Student: What surface does this nanobody cover on its target, a tail fiber assembly protein from Burkholderiaceae?

The target sequence is: MKTMTVYQTDHDGCYLYPVVANELALQPDSFNIPYGAVETEPPAAASGMVAQWSNGAWATVLDNRSTALYVASTGAQYPIGGSVEVGGASVSYNGLGPIPSWLTTTAPAAPAGQ

The starting nanobody is: EVQLVESGGGLVQPGGSLRLSCAASGRTSSLIIMGWFRQAPGQEREFVALIFIVSGRTDYSDSAKGRFTISRDNAKNTVYLQMNSLKPEDTGVYFCAAGRRSSFDDAYWGQGTQVTVSS

Modelled complex:
Amino acid sequence: MKTMTVYQTDHDGCYLYPVVANELALQPDSFNIPYGAVETEPPAAASGMVAQWSNGAWATVLDNRSTALYVASTGAQYPIGGSVEVGGASVSYNGLGPIPSWLTTTAPAAPAGQ
Amino acid sequence: EVQLVESGGGLVQPGGSLRLSCAASGRTSSLIIMGWFRQAPGQEREFVALIFIVSGRTDYSDSAKGRFTISRDNAKNTVYLQMNSLKPEDTGVYFCAAGRRSSFDDAYWGQGTQVTVSS
């Protein structure tokens, strides 16, 4: 039985896991490829990085999706992907690439100056 | 070593709901990501939902979005999958996975829990 390895991505194109796709029983040389899987092997990503598929290619990008973040102006905990108003514009950060200046990794001091 | 134990599977009618649980034990402090996968007979295992442990960021497959919700209880090292509006095509074995990286390479896997949706 013929197989091929494909590489599953999430909605942002970030690598998730490899999948062994089996040849379809009634269609030789056709494979059961899941949606969002790509045939190109991702590059190795160093600690703090993730492989991202975009525009037909892999790149490694900074990965802050597991980083605790806070809104710089308010100190409120920032749920990654959320919307925030900065200078009258709505902005968001998906956790990929450099942390924007309106976010900080510094938690507000407890007990917060109420 | 991390051990994952799924529970909450069962038989349910179309339109019904189930809540799956995945309890993690062992060296759980190294975990970055947890998620749910499913496998129907004759199909490859497919991604359903994930959650990043520290930030709480989630992601879903197209088939799960809007119907399923992944959540986590930090105090119990437990991840949940709330499944609503279940359909026969949701039938399969649901596996919990936990990764030490932001992917599921070298992930720990549970043994799976059966979900059957039929009238």

Tutor: It covers the target's strand at Leu16 and Tyr17, the loop just before it, and another loop around Asp63, Arg65 and Ser66. Numbering is sequential along each chain, not by an antibody scheme. All structures and binding outcomes here come from computation, not experiment. Each trial mutates the baseline, meaning the best design so far.

Student: The first trial is F104V in CDR3, where Phe104 rests against target Leu16 and shares a backbone hydrogen bond with it. Does this sacrifice binding strength?

Tutor: Yes, predicted strength drops sharply, and no reliable binding pose emerges. Valine branches close to the backbone, which may disturb that pairing.

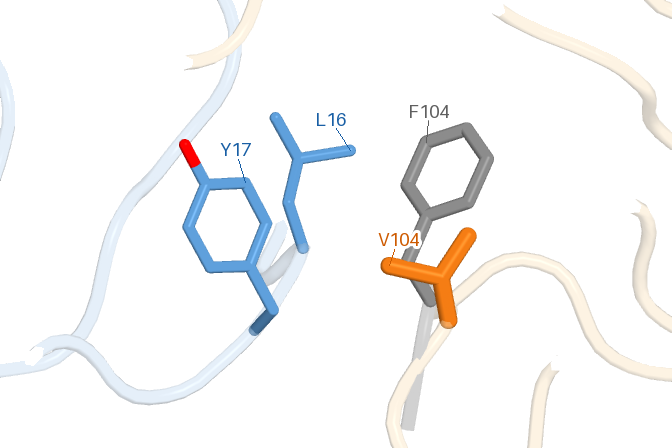
F104V is shown with the old side chain gray, the new one orange, and target Leu16 and Tyr17 blue. Each close-up shows one of several predicted models, with close polar atoms joined by dashes; some don't hold up in repeat predictions, and the text doesn't count them.

Student: In CDR2, Asp59 touches and hydrogen-bonds to target His11, near the like charge of target Asp10. Determine whether binding rises after D59N.

Tutor: No, predicted binding falls steeply, leaving the pose uncertain. Perhaps the carboxylate's attraction to His11 outweighs any repulsion in this design.

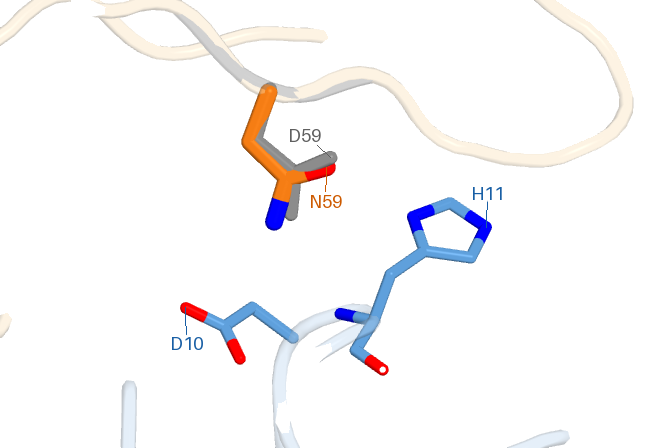
D59N is laid onto the earlier pose beside target Asp10 and His11.

Student: Val54 in CDR2 lies against target Ser66 and Ala68. I'm tempted to drop V54G. Would I miss a better binder?

Tutor: Yes, keep it; it is predicted to bind better and becomes the baseline. Glycine only grazes those residues, binder Phe47 leaves target Leu16, and binder Asp59 loses some contact with target His11. Those losses don't explain a gain, though glycine's flexibility may let the loop settle more comfortably.

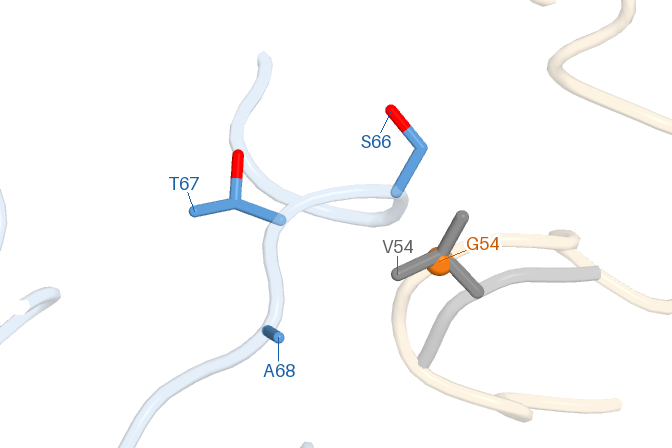
V54G appears with target Ser66, Thr67 and Ala68.

Student: Binder Arg57 forms a salt bridge with target Asp12, touches Arg65 and Ile80, and hydrogen-bonds to the Asn94 backbone. Binder Ser103 sits against target Tyr15 and Leu16. Does R57Q with S103D sacrifice strength?

Tutor: Yes, the computed loss is large, with no dependable pose. Removing the salt bridge or pressing a charge against a largely nonpolar patch could each be responsible.

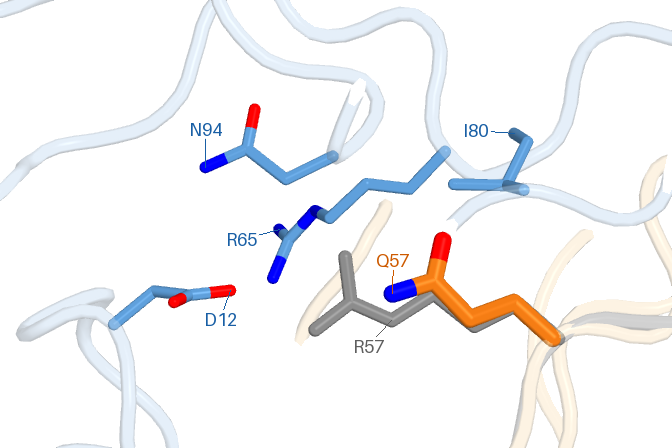
R57Q is laid onto the earlier pose among target Asp12, Arg65, Ile80 and Asn94.

Student: Phe52 in CDR2 leans on target Arg65 and Ser66, while Arg101 in CDR3 has no lasting target contact. Does binding rise after F52Y with R101K?

Tutor: Yes, predicted binding rises, and both mutations join the baseline. Tyr52 keeps the packing and adds a hydrogen bond to Arg65, while Lys101 still lacks a steady partner. The new hydroxyl is a plausible cause, but neither mutation is tested alone.

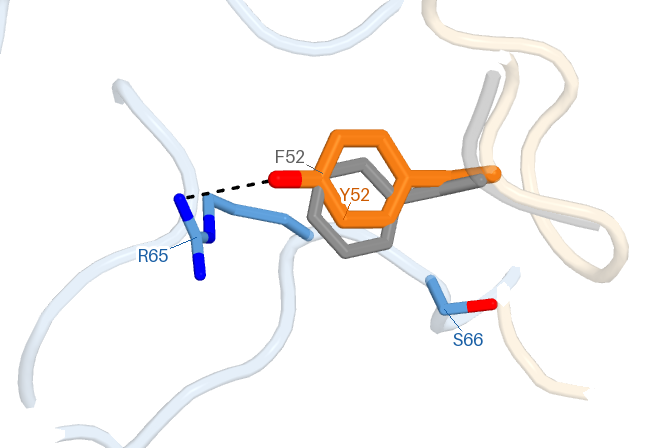
F52Y appears beside target Arg65 and Ser66.

Student: Would dropping S103G mean missing a better binder? Binder Ser103 still nestles against target Tyr15 and Leu16.

Tutor: No, drop it; modelled binding declines greatly. Glycine hardly reaches either residue. Binder Leu50 gains contact with target Leu16 and binder Asp59 a hydrogen bond to target His11, while binder Ser102 loses its bond to target Arg65. Ser103 probably fills a small space or steadies the loop.

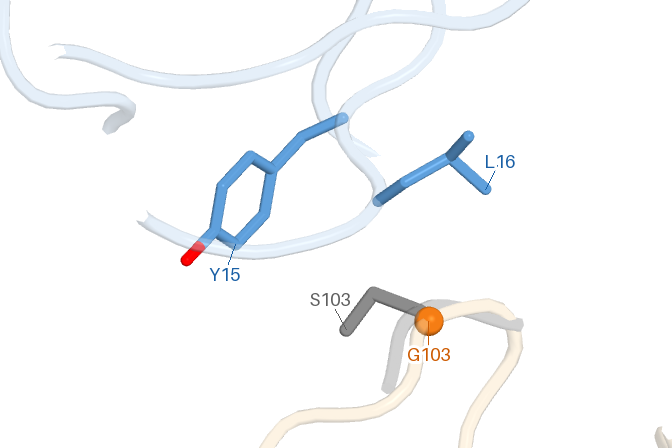
S103G appears beside target Tyr15 and Leu16.

Student: Ser102 in CDR3 hydrogen-bonds to target Asp63 and Arg65. Does S102D sacrifice strength?

Tutor: Yes, much of the predicted strength goes, and the nanobody cannot be placed with confidence. Aspartate replaces a hydrogen-bond donor with a charge that likely repels Asp63.

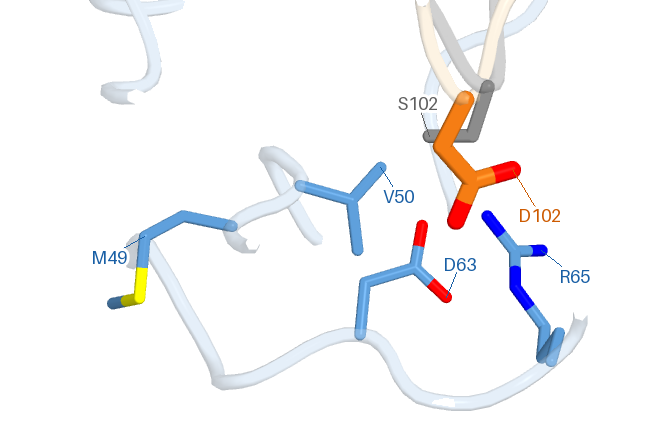
S102D is laid onto the earlier pose near target Val50, Asp63 and Arg65.

Student: Ile32 in CDR1 and Gly54 in CDR2 both hydrogen-bond through their backbones to target Ser66. Determine whether binding rises after I32S with G54V.

Tutor: No, it is predicted to fall a long way, without a trustworthy pose. Restoring valine undoes an earlier gain, and serine may support CDR1 less well, but their shares cannot be separated.

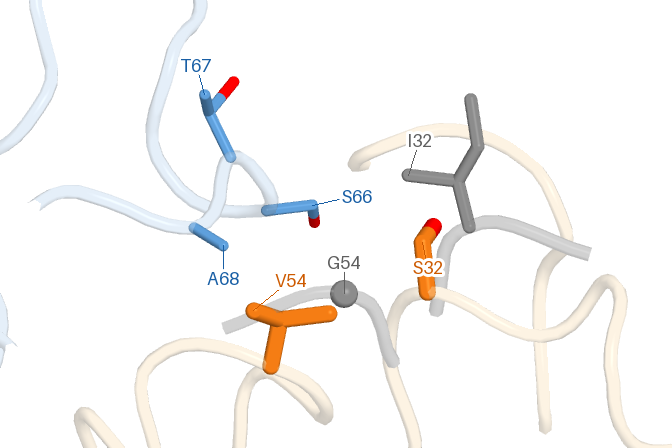
G54V and I32S appear with target Ser66, Thr67 and Ala68.

Student: S102G removes the binder side chain where serine bonds to target Asp63 and Arg65. If I skip it, do I miss a better binder?

Tutor: No, skip it; expected binding declines. Glycine's backbone bonds to Arg65, but the Asp63 bond disappears, as does one from binder Asp62 to target His11. This suggests the serine hydroxyl is useful.

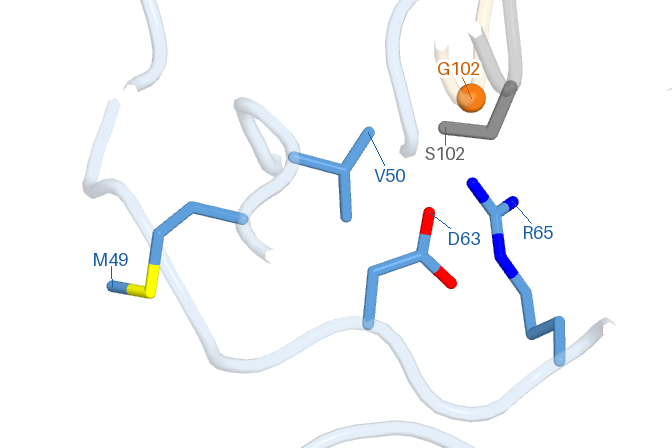
S102G appears near target Val50, Asp63 and Arg65.

Student: Asp105 in CDR3 touches target Tyr15 and hydrogen-bonds to it. Does D105E sacrifice strength?

Tutor: No, predicted strength is about the same, and the baseline stays. Glutamate keeps both interactions, so the longer acid seems to fit. Binder Phe47 regains target Leu16, while binder Ser102 loses its bond to target Arg65.

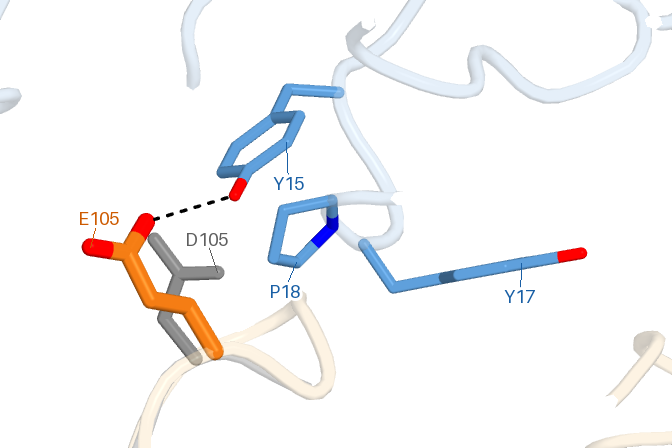
D105E appears with target Tyr15, Tyr17 and Pro18.

Student: Binder Tyr52 lies against target Arg65 and Ser66, bonding to the arginine, and binder Phe104 pairs backbones with target Leu16. Does binding rise after Y52W with F104M?

Tutor: No, computed binding falls. Tryptophan keeps the packing without the hydrogen bond. Methionine keeps the backbone pairing and touches target Tyr17, and binder Glu44 reaches target Val19. However, binder Ile32 and Gly54 lose their bonds to target Ser66, binder Asp62 loses its bond to target His11, and binder Arg57 nears the like charge of Arg65. The bulkier ring may displace CDR2, though either mutation could contribute.

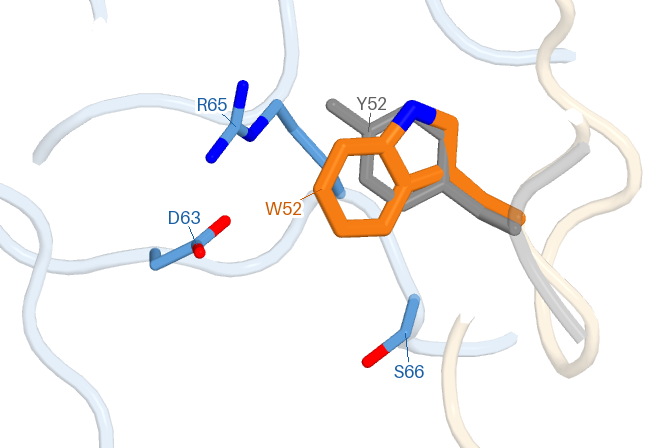
Y52W appears with target Asp63, Arg65 and Ser66.

Student: Ile53 in CDR2 just brushes target Ser66. I'm tempted to drop I53F. Would I be losing a better binder?

Tutor: No, drop it; predicted binding declines. Phenylalanine also scarcely meets Ser66, but binder Ile32, Gly54 and Ser55 lose their backbone bonds to that serine, and binder Arg57 approaches target Arg65. Binder Ser55 gains contact with target Ile80 and binder Asp59 a bond to target His11, apparently too little to offset a disturbed loop.

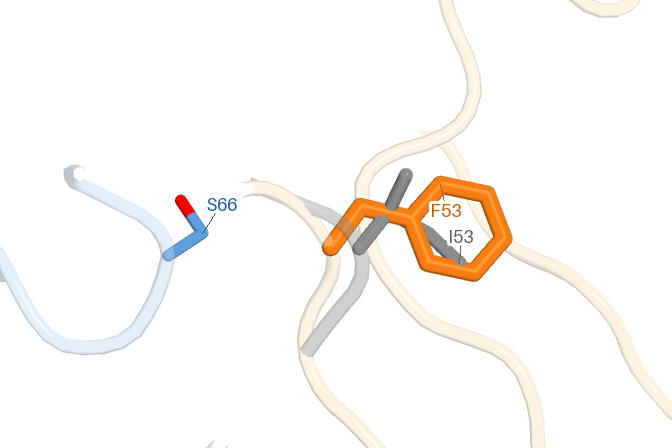
I53F appears beside target Ser66.

Student: Back at binder Ser102, with its hydrogen bonds to target Asp63 and Arg65, does S102M sacrifice strength?

Tutor: Yes, the modelled loss is severe, and no convincing pose remains. Methionine lacks the hydroxyl and is probably too large for this polar spot.

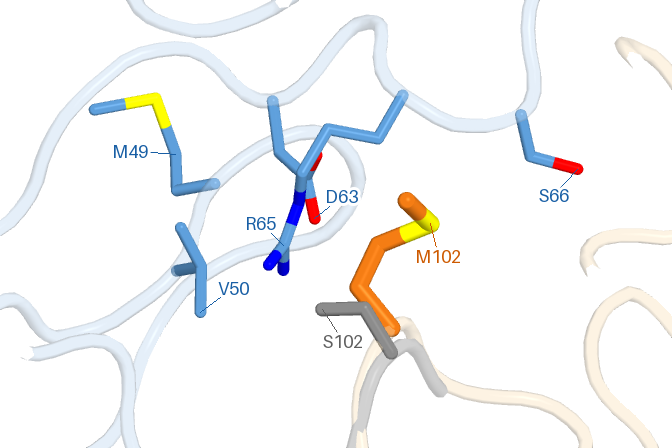
S102M is laid onto the earlier pose near target Asp63, Arg65 and Ser66.

Student: Binder Tyr52 bonds to target Arg65 and contacts Ser66, which binder Ile53 skims. Determine whether binding rises after Y52K with I53V.

Tutor: No, predicted binding plunges, and the pose is unresolved. Lysine gives up the ring and would bring positive charge near Arg65, a likely penalty, although valine's part is unknown.

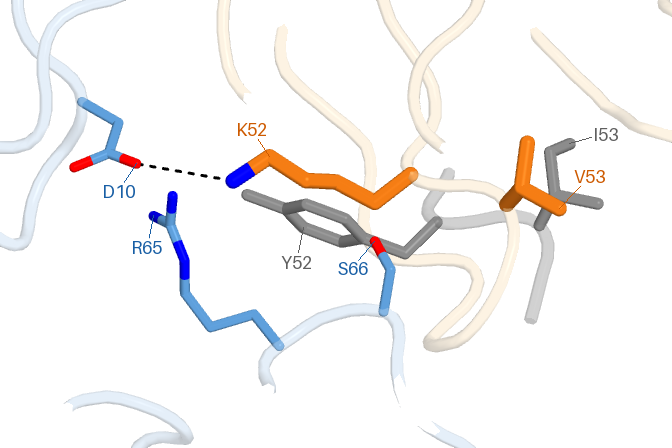
Y52K and I53V are laid onto the earlier pose near target Asp10, Arg65 and Ser66.

Student: Binder Gly54 bonds through its backbone to target Ser66, and binder Ser102 bonds to target Asp63 and Arg65. Would leaving out G54I with S102L cost me a better binder?

Tutor: No, leave it out; it is expected to bind far worse and has no reliable pose. Both mutations put greasy bulk where small residues sit, so either may cause crowding.

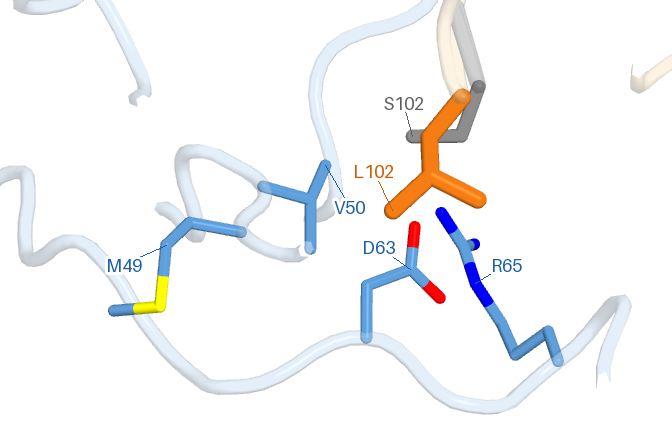
S102L is laid onto the earlier pose near target Val50, Asp63 and Arg65.

Student: D105G removes the binder side chain that touches and hydrogen-bonds to target Tyr15. Does it sacrifice strength?

Tutor: No, predicted strength improves, making this the baseline. Glycine only brushes target Tyr15, Leu16 and Pro18, but binder Phe47, Leu50 and Phe104 now all press against Leu16. Binder Asp59 no longer sits close to target Asp10, while the bonds from binder Asp62 to target His11 and binder Ser102 to target Arg65 disappear. Removing the acid, unlike lengthening it, may let the whole hydrophobic cluster close in.

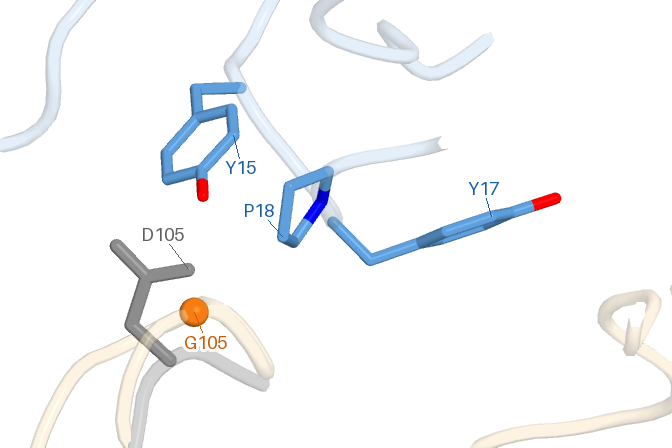
D105G appears with target Tyr15, Tyr17 and Pro18.

Student: Binder Leu50 now contacts target Leu16, and binder Tyr52 still bonds to target Arg65 and touches Ser66. Does binding rise after L50I with Y52I?

Tutor: No, computed binding falls heavily, with no credible pose. Isoleucine may fit Leu16 less well, and at position 52 it offers neither ring nor hydroxyl. Either could matter.

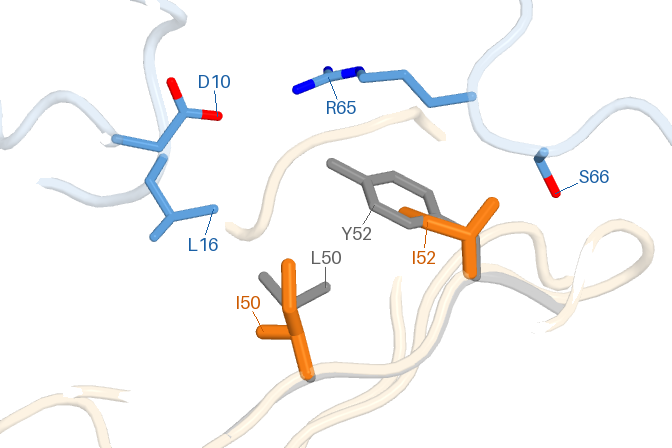
Y52I and L50I are laid onto the earlier pose near target Asp10, Leu16, Arg65 and Ser66.

Student: Which design comes out best overall?

Tutor: The one carrying F52Y, V54G, R101K and D105G. It is predicted to bind far better than the start, with a confidently modelled interface.

Its sequence is: EVQLVESGGGLVQPGGSLRLSCAASGRTSSLIIMGWFRQAPGQEREFVALIYIGSGRTDYSDSAKGRFTISRDNAKNTVYLQMNSLKPEDTGVYFCAAGRKSSFGDAYWGQGTQVTVSS

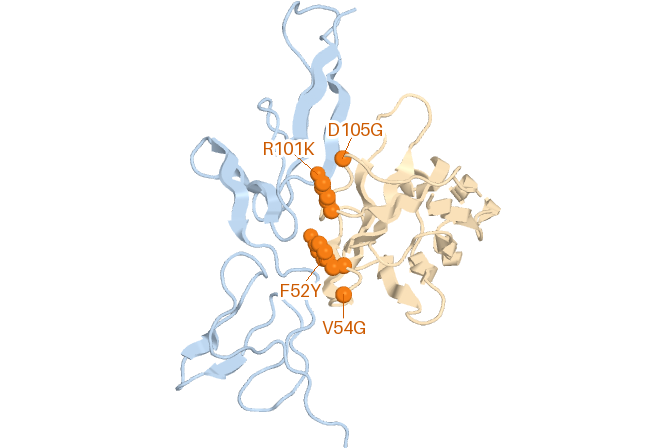
The final complex shows the target in pale blue and the binder in pale orange, with side chains that differ from the start as orange spheres.

Student: So what does this target want from a binder?

Tutor: Along the target's strand, the predictions favor hydrophobic cover: binder Phe37 and Phe47 on Tyr17, and binder Phe47, Leu50 and Phe104 on Leu16, with Phe104 also pairing backbones. Nearby in CDR3, they favor serine at 102 to bond with target Asp63, serine at 103 against target Tyr15 and Leu16, and glycine at 105.

At the target's loops, they favor binder Tyr52 against Arg65, glycine at 54, and backbone bonds from binder Ile32, Gly54 and Ser55 to Ser66. Binder Arg57 supplies the salt bridge to target Asp12.

The predictions argue against bulk, negative charge or glycine at binder position 102, glycine at 103, valine at 104, phenylalanine at 53 and, at least in the starting design, asparagine at 59. Replacing Arg57 with glutamine, or Tyr52 with tryptophan, lysine or isoleucine, also looks risky, though that evidence comes only from paired mutations.